The target was an ABM domain-containing protein from Gammaproteobacteria, and the binder a nanobody, numbered here sequentially along its chain.

Target sequence: MNQTNTVFEILKWKSKSEVSDEQMISAVNVMVADLTTLQGFLNQTLYKDSNGFWVDVYYWETEQNAHDSNGAMADKASFKDLMGLTRA

Starting nanobody: QVQLQESGGGSVQAGGSLRLSCVASGSTSNIYLVDWYRQAPGKQRELVAGIFNDGAIFYGDFVKGRFTISRDNAKNTVYLQMDSLKPEDTAVYYCAAALKTGNIIDFDYWGHGTQVTVSS

A model of the two together, with the target as the first chain:
């Protein structure tokens, strides 16, 4: 059996009525482009469930990589734009 | 559920300083993010600064080093130190929180706002 330290993070948030699915998907995709430049980023998938929650799954090589991504992304315009949509 | 209470707003001359406080009460252990927004009359709300539960910090583009966000966990308080204030910083400043329960993040928590007025 292979032992791996691959880490995934799941974040879920509620869709706002004023933000279209296309707006949210676009904002997340722009943020993912910035994530691909970070150490240890592997993959991301985004779903919207039947209750209107966005479910965003991130895969990292290590837990430390995932932890460091918060600080690395905090100043990115892509992250700030996404935060604006979640506050709409 | 959390409640957020802003304080520290007021009137100041251009070039002056103010420190805003955002005190959280209720289910504060679930706080994932506290951020500040501002809104001037007739303008869109804009991001000022934010701090995550792990200490990561971000600022809006206009801040340019003039504002500093910080946190005192013992007091459940987030501060916004505003230096080198300009008349264009005049706005109502709002504290907001996102709560995380498991993997679910709820962004619906806002304070009542505190007025900042900067005169020339």
């Amino acid at each position: 059996m292979n032992q791996t330290n691959t880490v995934f993070e799941i974040l879920k948030w509620k869709s706002k009525s004023e933000v279209s699915d296309e707006q949210m998907i676009s904002a997340v995709n722009v943020m993912v482009a910035d994530l691909t430049t970070l150490q240890g980023f592997l993959n991301q998938t985004l779903y919207k469930d039947s209750n209107g929650f966005w479910v965003d799954v991130y895969y990292w090589e290590t837990e430390q990589n995932a932890h460091d991504s918060n600080g690395a992304m905090a100043d990115k315009a892509s992250f700030k734009d996404l935060m604006g949509l979640t506050r709409a | 559920q959390v409640q957020l209470q802003e304080s520290g707003g007021g009137s100041v001359q251009a070039g002056g300083s103010l420190r805003l406080s955002c005190v959280a009460s209720g289910s504060t252990s679930n706080i994932y993010l506290v951020d500040w927004y501002r809104q001037a009359p007739g303008k869109q709300r804009e991001l000022v600064a934010g701090i995550f539960n792990d200490g990561a910090i971000f600022y809006g583009d206009f801040v340019k080093g003039r504002f500093t966000i910080s946190r005192d966990n013992a007091k459940n308080t987030v501060y916004l130190q505003m230096d080198s204030l300009k008349p264009e910083d005049t706005a109502v400043y709002y504290c907001a929180a996102a709560l995380k329960t498991g993997n679910i993040i709820d962004f619906d928590y806002w304070g009542h706002g505190t007025q900042v007025t900067v005169s020339s």

The site combined a helical surface of the target, including Asn70, Ala74, Phe79, Lys80, Met83 and Arg87, with a strand running from Phe8 to Lys14. CDR2 lay against the helices, while CDR3 reached both the strand and Arg87. All structures and outcomes here came from computation, and none was measured in an assay.

## Candidate 1: Y59N

The binder was altered by Y59N, and its predicted grip loosened. Tyr59 in CDR2 had hydrogen-bonded through its backbone to the target's Lys80. Asparagine offers the same backbone, yet the variant could not be placed reliably, so the contacts left the loss unexplained.

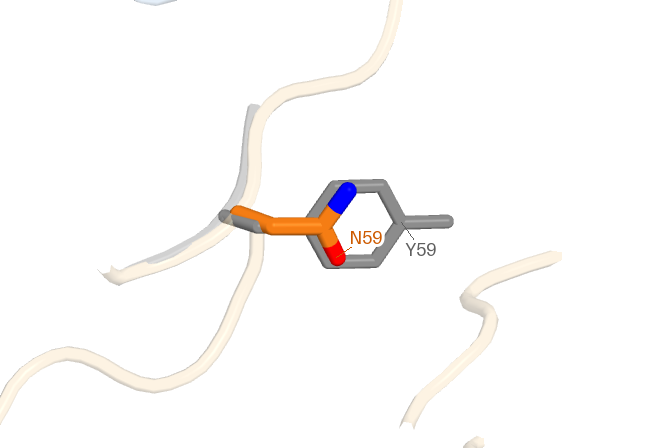
Y59N laid onto the earlier pose, with the old side chain gray and the new orange; target residues, blue in these close-ups, are too distant to be drawn. Only one of the repeated predictions is pictured each time, with dashes for its possible hydrogen bonds; only those that persist from model to model count as bonds in the text.

## Candidate 2: A56P

After A56P, the binder showed a large gain in predicted affinity and became the current lead. In CDR2, Ala56 had rested against the target's Asn70; proline covered Gly71 too. Its ring probably filled the space beside that glycine and stiffened the loop. Elsewhere some CDR3 packing was lost, but binder Tyr32 gained a hydrogen bond to Asn70, and Lys100 a salt bridge to target Glu9.

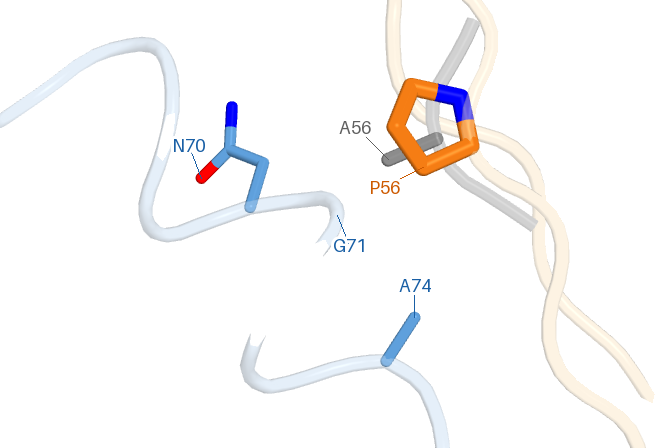
A56P beside the target's Asn70, Gly71 and Ala74.

## Candidate 3: I105F

The modelled interaction of the I105F variant lost much strength against the current lead. Ile105 in CDR3 had paired its backbone with the target's Ile10 and Lys12 while leaning on Leu11. No dependable pose emerged with phenylalanine, whose ring may have been too bulky for that pairing.

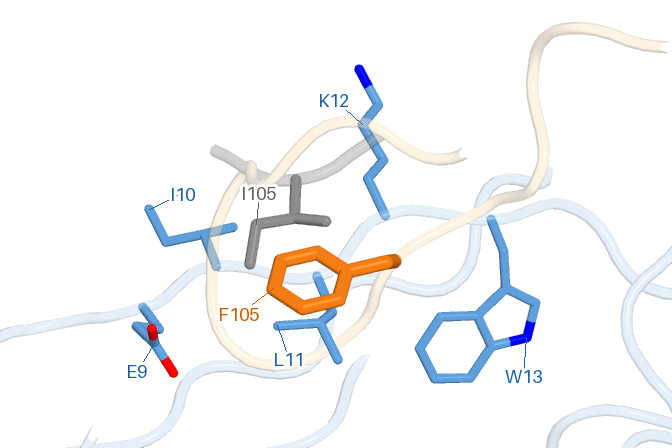
I105F laid onto the earlier pose, near target residues Glu9 to Trp13.

## Candidate 4: F58N

As for F58N, the binder was predicted to bind far worse. Phe58 in CDR2 had covered the target's Ala74 and Phe79. Small, polar asparagine presumably could not cover this hydrophobic patch, and the variant's position became uncertain.

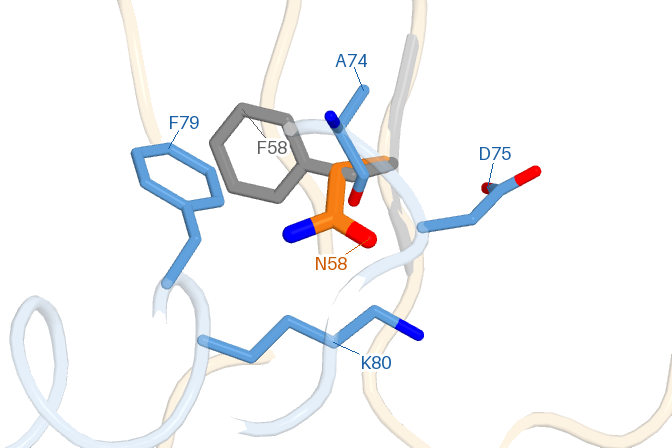
F58N laid onto the earlier pose, near the target's Ala74 and Phe79.

## Candidate 5: D54T+Y59D+I105M

With D54T+Y59D+I105M, the predicted grip loosened sharply. In CDR2, Asp54 had hydrogen-bonded to the target's Asn70, which threonine only grazed, while Asp59 kept the backbone bond to Lys80. Met105 preserved the strand pairing and added contact with Glu9, but binder Phe107 left target Trp13. No single change could be blamed.

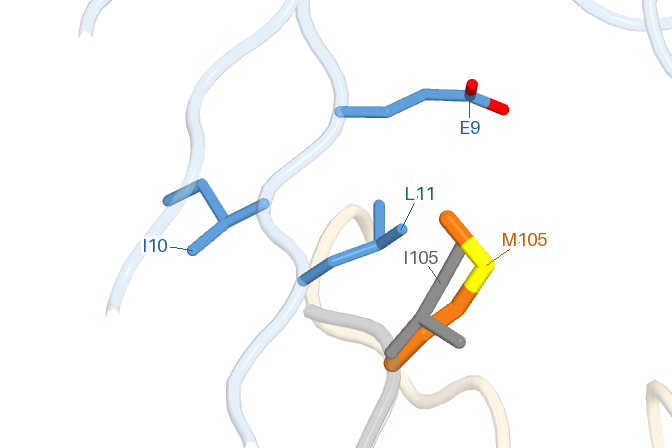
I105M beside the target's Glu9, Ile10 and Leu11.

## Candidate 6: F58W

After F58W, computed affinity fell far below the current lead's. Tryptophan kept the aromatic character with which Phe58 met the target's Ala74 and Phe79, but gave no trustworthy pose. The patch apparently limited ring size too.

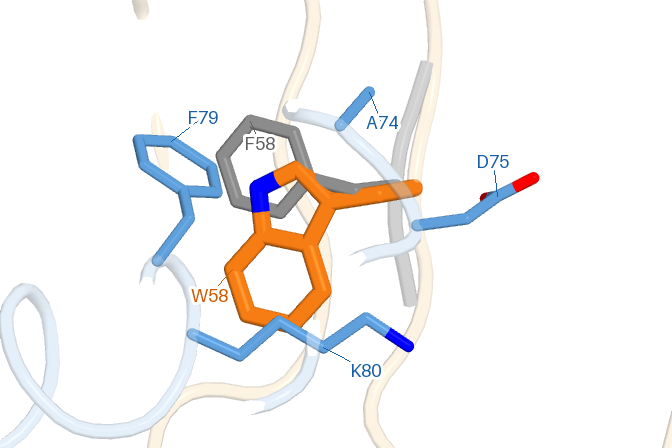
F58W laid onto the earlier pose, near the target's Ala74 and Phe79.

## Candidate 7: D54N

The D54N variant's interaction gained predicted strength, making it the current lead. Asn54 kept aspartate's hydrogen bond to the target's Asn70 and added one to the backbone of His67. An amide can donate hydrogen bonds where a carboxylate only accepts, which plausibly explained the gain.

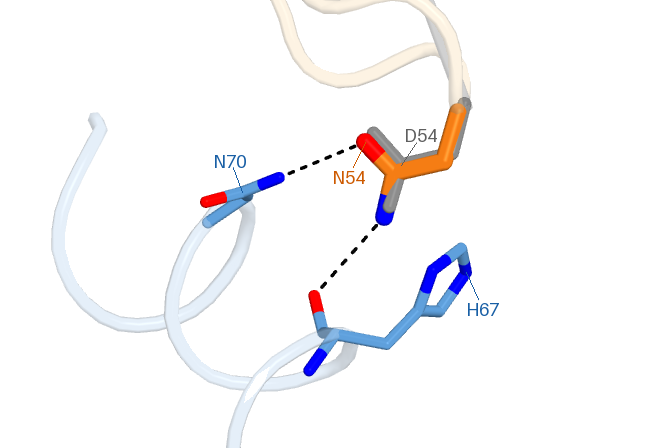
D54N beside the target's His67 and Asn70.

## Candidate 8: I104V

As for I104V, the binder was expected to bind about as well as before. Both side chains at this CDR3 position rested on the target's Ile10, so isoleucine's extra carbon seemed dispensable. The current lead was unchanged.

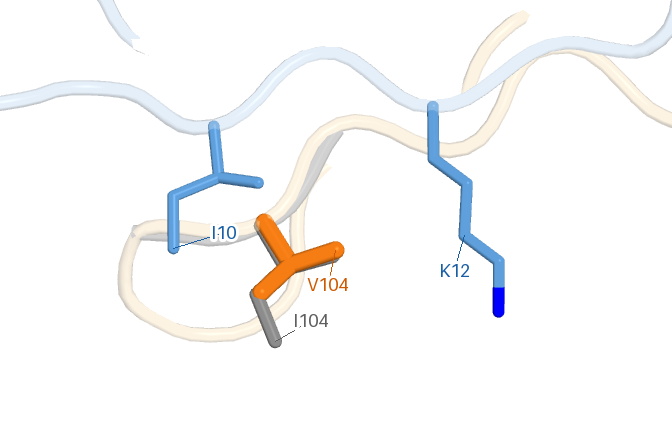
I104V beside the target's Ile10 and Lys12.

## Candidate 9: N53S+K100R+I104V

Altering the binder by N53S+K100R+I104V tightened its predicted grip, and all three changes entered the current lead. Position 53 in CDR2 had no consistent target contact either way, and Val104 still met Ile10. Arg100 in CDR3 kept the salt bridge to the target's Glu9 and also packed against it, although framework Tyr37 and Arg45 lost some hydrogen bonds. Arginine's broad guanidinium was a plausible contributor, but it was never tested alone.

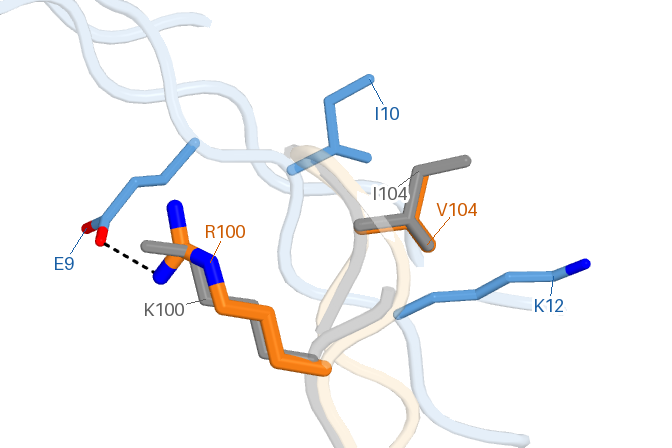
K100R and I104V beside the target's Glu9, Ile10 and Lys12.

## Candidate 10: P56N

After P56N, the binder showed a large loss in predicted affinity. Where proline had covered the target's Asn70 and Gly71, asparagine merely brushed His67. The pose shifted, and binder Asn54 lost its bonds to His67 and Asn70, suggesting that proline had held its neighbour in place.

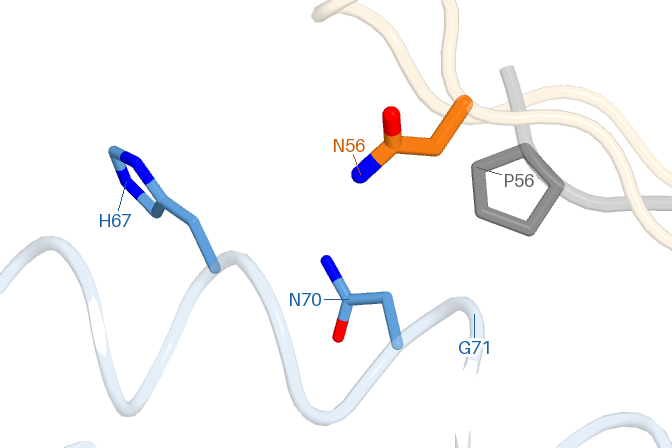
P56N near the target's His67, Asn70 and Gly71.

## Candidate 11: Y32R+L33A+P56R

The Y32R+L33A+P56R variant made a far weaker modelled interaction. It took a different pose: Arg32 in CDR1 traded tyrosine's bond to target Asn70 for a salt bridge with Glu63, and Arg56 left Asn70 and Gly71 for Gln64 and Asp68. Ala33 lost leucine's faint contact with Met83 and Arg87. The new charge pairs apparently could not replace the original fit.

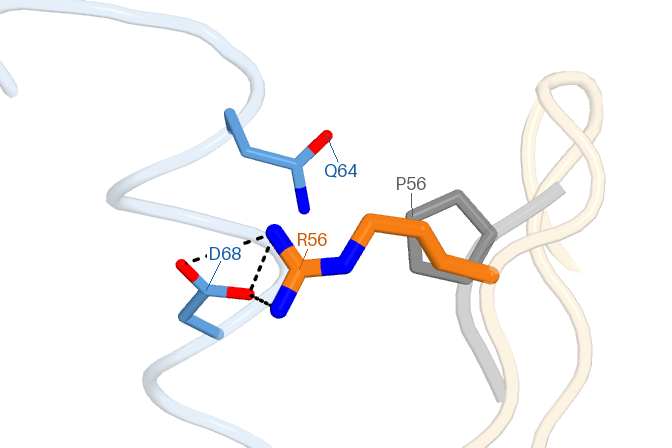
P56R near the target's Gln64 and Asp68, with the old binder laid onto the new pose.

## Candidate 12: Y32R

As for Y32R alone, predicted binding was again far worse. The tyrosine that had hydrogen-bonded to the target's Asn70 was gone, and the variant could not be positioned with confidence. A flexible, charged side chain seemed a poor substitute for that rigid ring and hydroxyl.

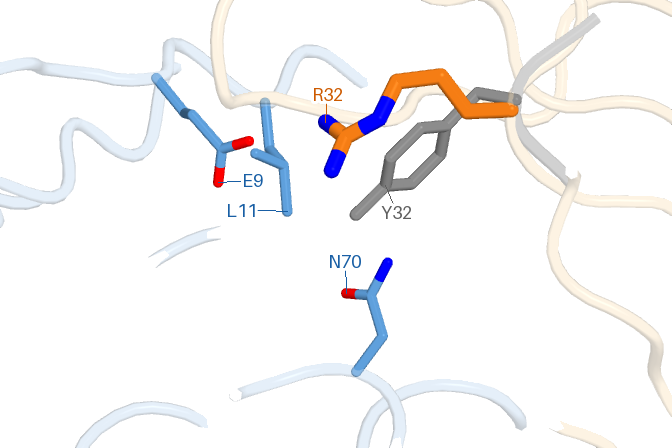
Y32R laid onto the earlier pose, near the target's Glu9, Leu11 and Asn70.

## Candidate 13: F58Y

The F58Y change left the predicted grip much as it was, and was not kept. Tyrosine covered the target's Ala74 and Phe79 as phenylalanine had. Given the results with asparagine and tryptophan, a single six-membered aromatic ring seemed to be what fitted.

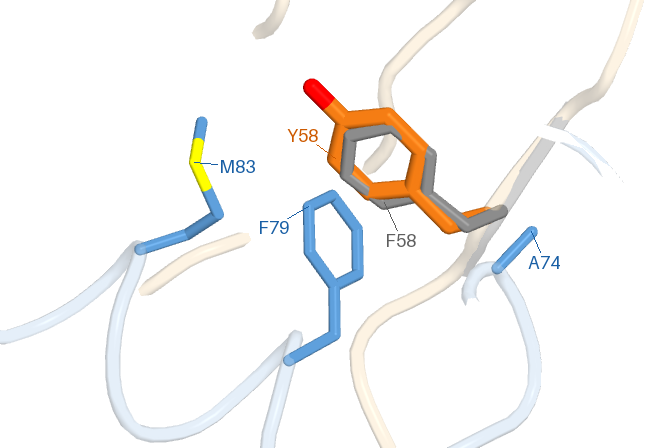
F58Y beside the target's Ala74, Phe79 and Met83.

## Candidate 14: Y32Q+F58Q+D106W

After Y32Q+F58Q+D106W, computed affinity dropped steeply. Glutamines replaced the rings that had met the target's Asn70, Ala74 and Phe79, and tryptophan replaced a CDR3 aspartate that had only skimmed Lys12. No reliable pose resulted. Positions 32 and 58 had already proved sensitive, so the tryptophan's own effect remained unknown.

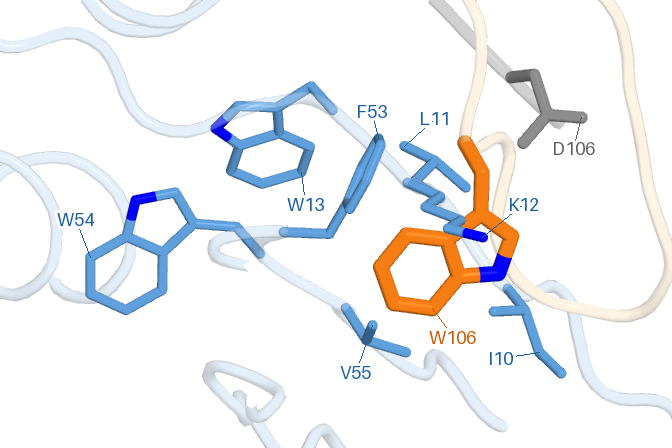
D106W laid onto the earlier pose, near target residues including Lys12, Trp13 and Phe53.

## Candidate 15: N103L

The N103L variant's interaction roughly kept the current lead's predicted strength. Leucine retained this CDR3 position's backbone bond to the target's Ile10 and added contact with Phe8, while binder Arg100 lost its packing against Glu9. The change was not carried forward.

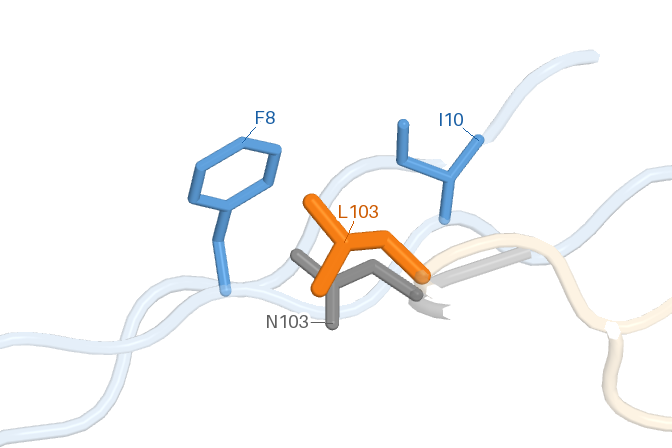
N103L beside the target's Phe8 and Ile10.

## Candidate 16: N103T

As for N103T, the binder was predicted to bind about as well as the current lead, which stood. Threonine also reached the target's Phe8 and preserved the Ile10 bond. Position 103 appeared to contribute mainly through its backbone.

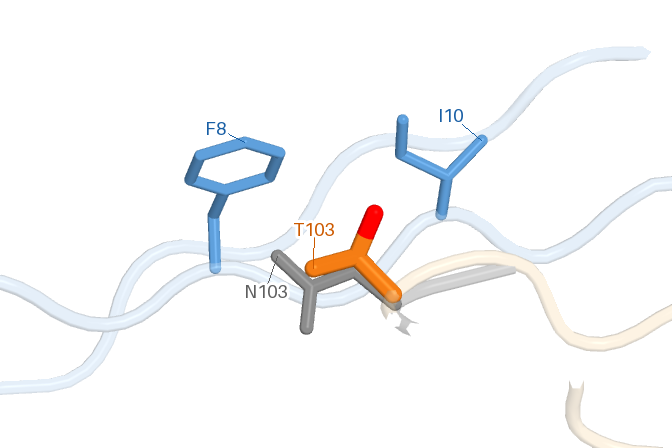
N103T beside the target's Phe8 and Ile10.

## Candidate 17: F107D

The binder was altered by F107D, and its modelled grip loosened greatly. Phe107 in CDR3 had nestled among the target's Leu11, Met83 and Arg87. Aspartate kept contact with Arg87 and added a salt bridge, but lost Leu11, Met83 and the backbone pairing with Lys12. A charge pair seemingly could not repay the loss of a ring spanning strand and helix.

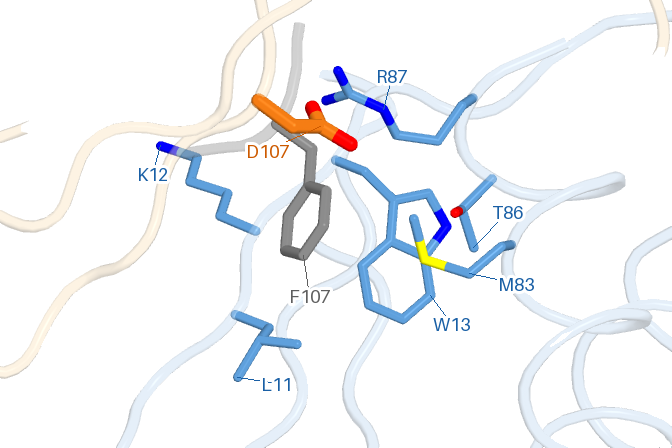
F107D among target residues including Leu11, Lys12, Met83 and Arg87.

## Candidate 18: A97S

After A97S, predicted affinity was on a par with the current lead's, and alanine stayed. Both residues at this CDR3 position hydrogen-bonded through the backbone to the target's Arg87, and serine's hydroxyl found no new target partner.

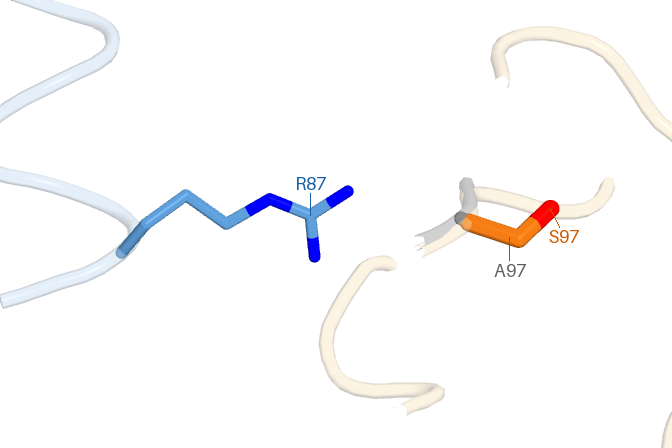
A97S beside the target's Arg87.

## Candidate 19: L33R

The L33R variant's interaction lost predicted strength. Leu33 in CDR1 had lightly touched the target's Met83 and Arg87; arginine only grazed Phe79 and Met83. Despite new framework contacts, binder Phe107 lost Met83 and Arg100 its packing against Glu9. A long, charged side chain may have disturbed this hydrophobic region.

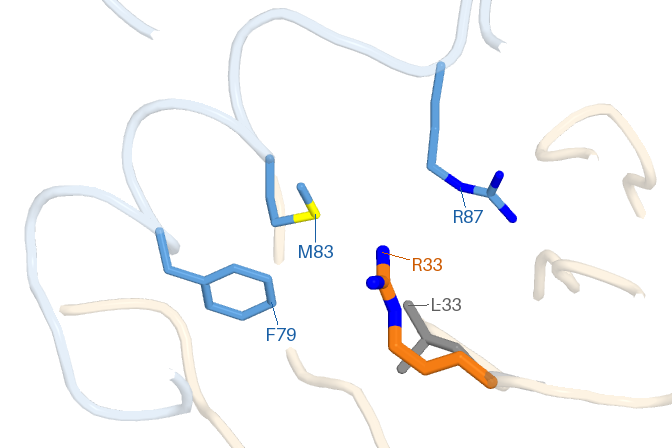
L33R near the target's Phe79, Met83 and Arg87.

## What this target wants

The best design overall was candidate 9, carrying N53S+D54N+A56P+K100R+I104V. It had a confidently modelled interface and was predicted to bind far better than the start.

Final sequence: QVQLQESGGGSVQAGGSLRLSCVASGSTSNIYLVDWYRQAPGKQRELVAGIFSNGPIFYGDFVKGRFTISRDNAKNTVYLQMDSLKPEDTAVYYCAAALRTGNVIDFDYWGHGTQVTVSS

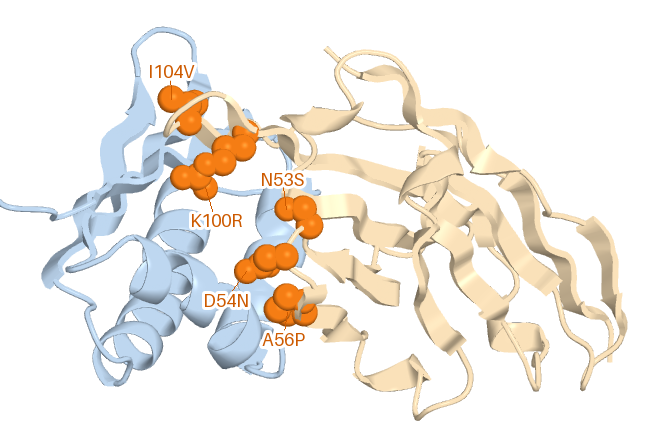
The final complex, with the target pale blue, the binder pale orange and the changed side chains as orange spheres.

Along the target's helices, the predictions favored binder Tyr32 and Asn54 as hydrogen-bond partners for Asn70, a compact proline at 56 over Gly71, and phenylalanine or tyrosine at 58 against Ala74 and Phe79. Along the strand, they favored CDR3 backbone pairing, with isoleucine at 105, phenylalanine at 107 bridging Leu11 and Met83, and a positive residue at 100 facing Glu9. Salt bridges from binder Asp35, Asp61 and Asp108 to target Arg87, Lys80 and Lys16 were present at both start and finish, but went untested. Binder positions 97, 103 and 104 tolerated the substitutions tried.

The predictions argued against larger rings at 58 or 105, asparagine at 56, 58 or 59, arginine at 32 or 33, and giving up the ring at 107 for a salt bridge.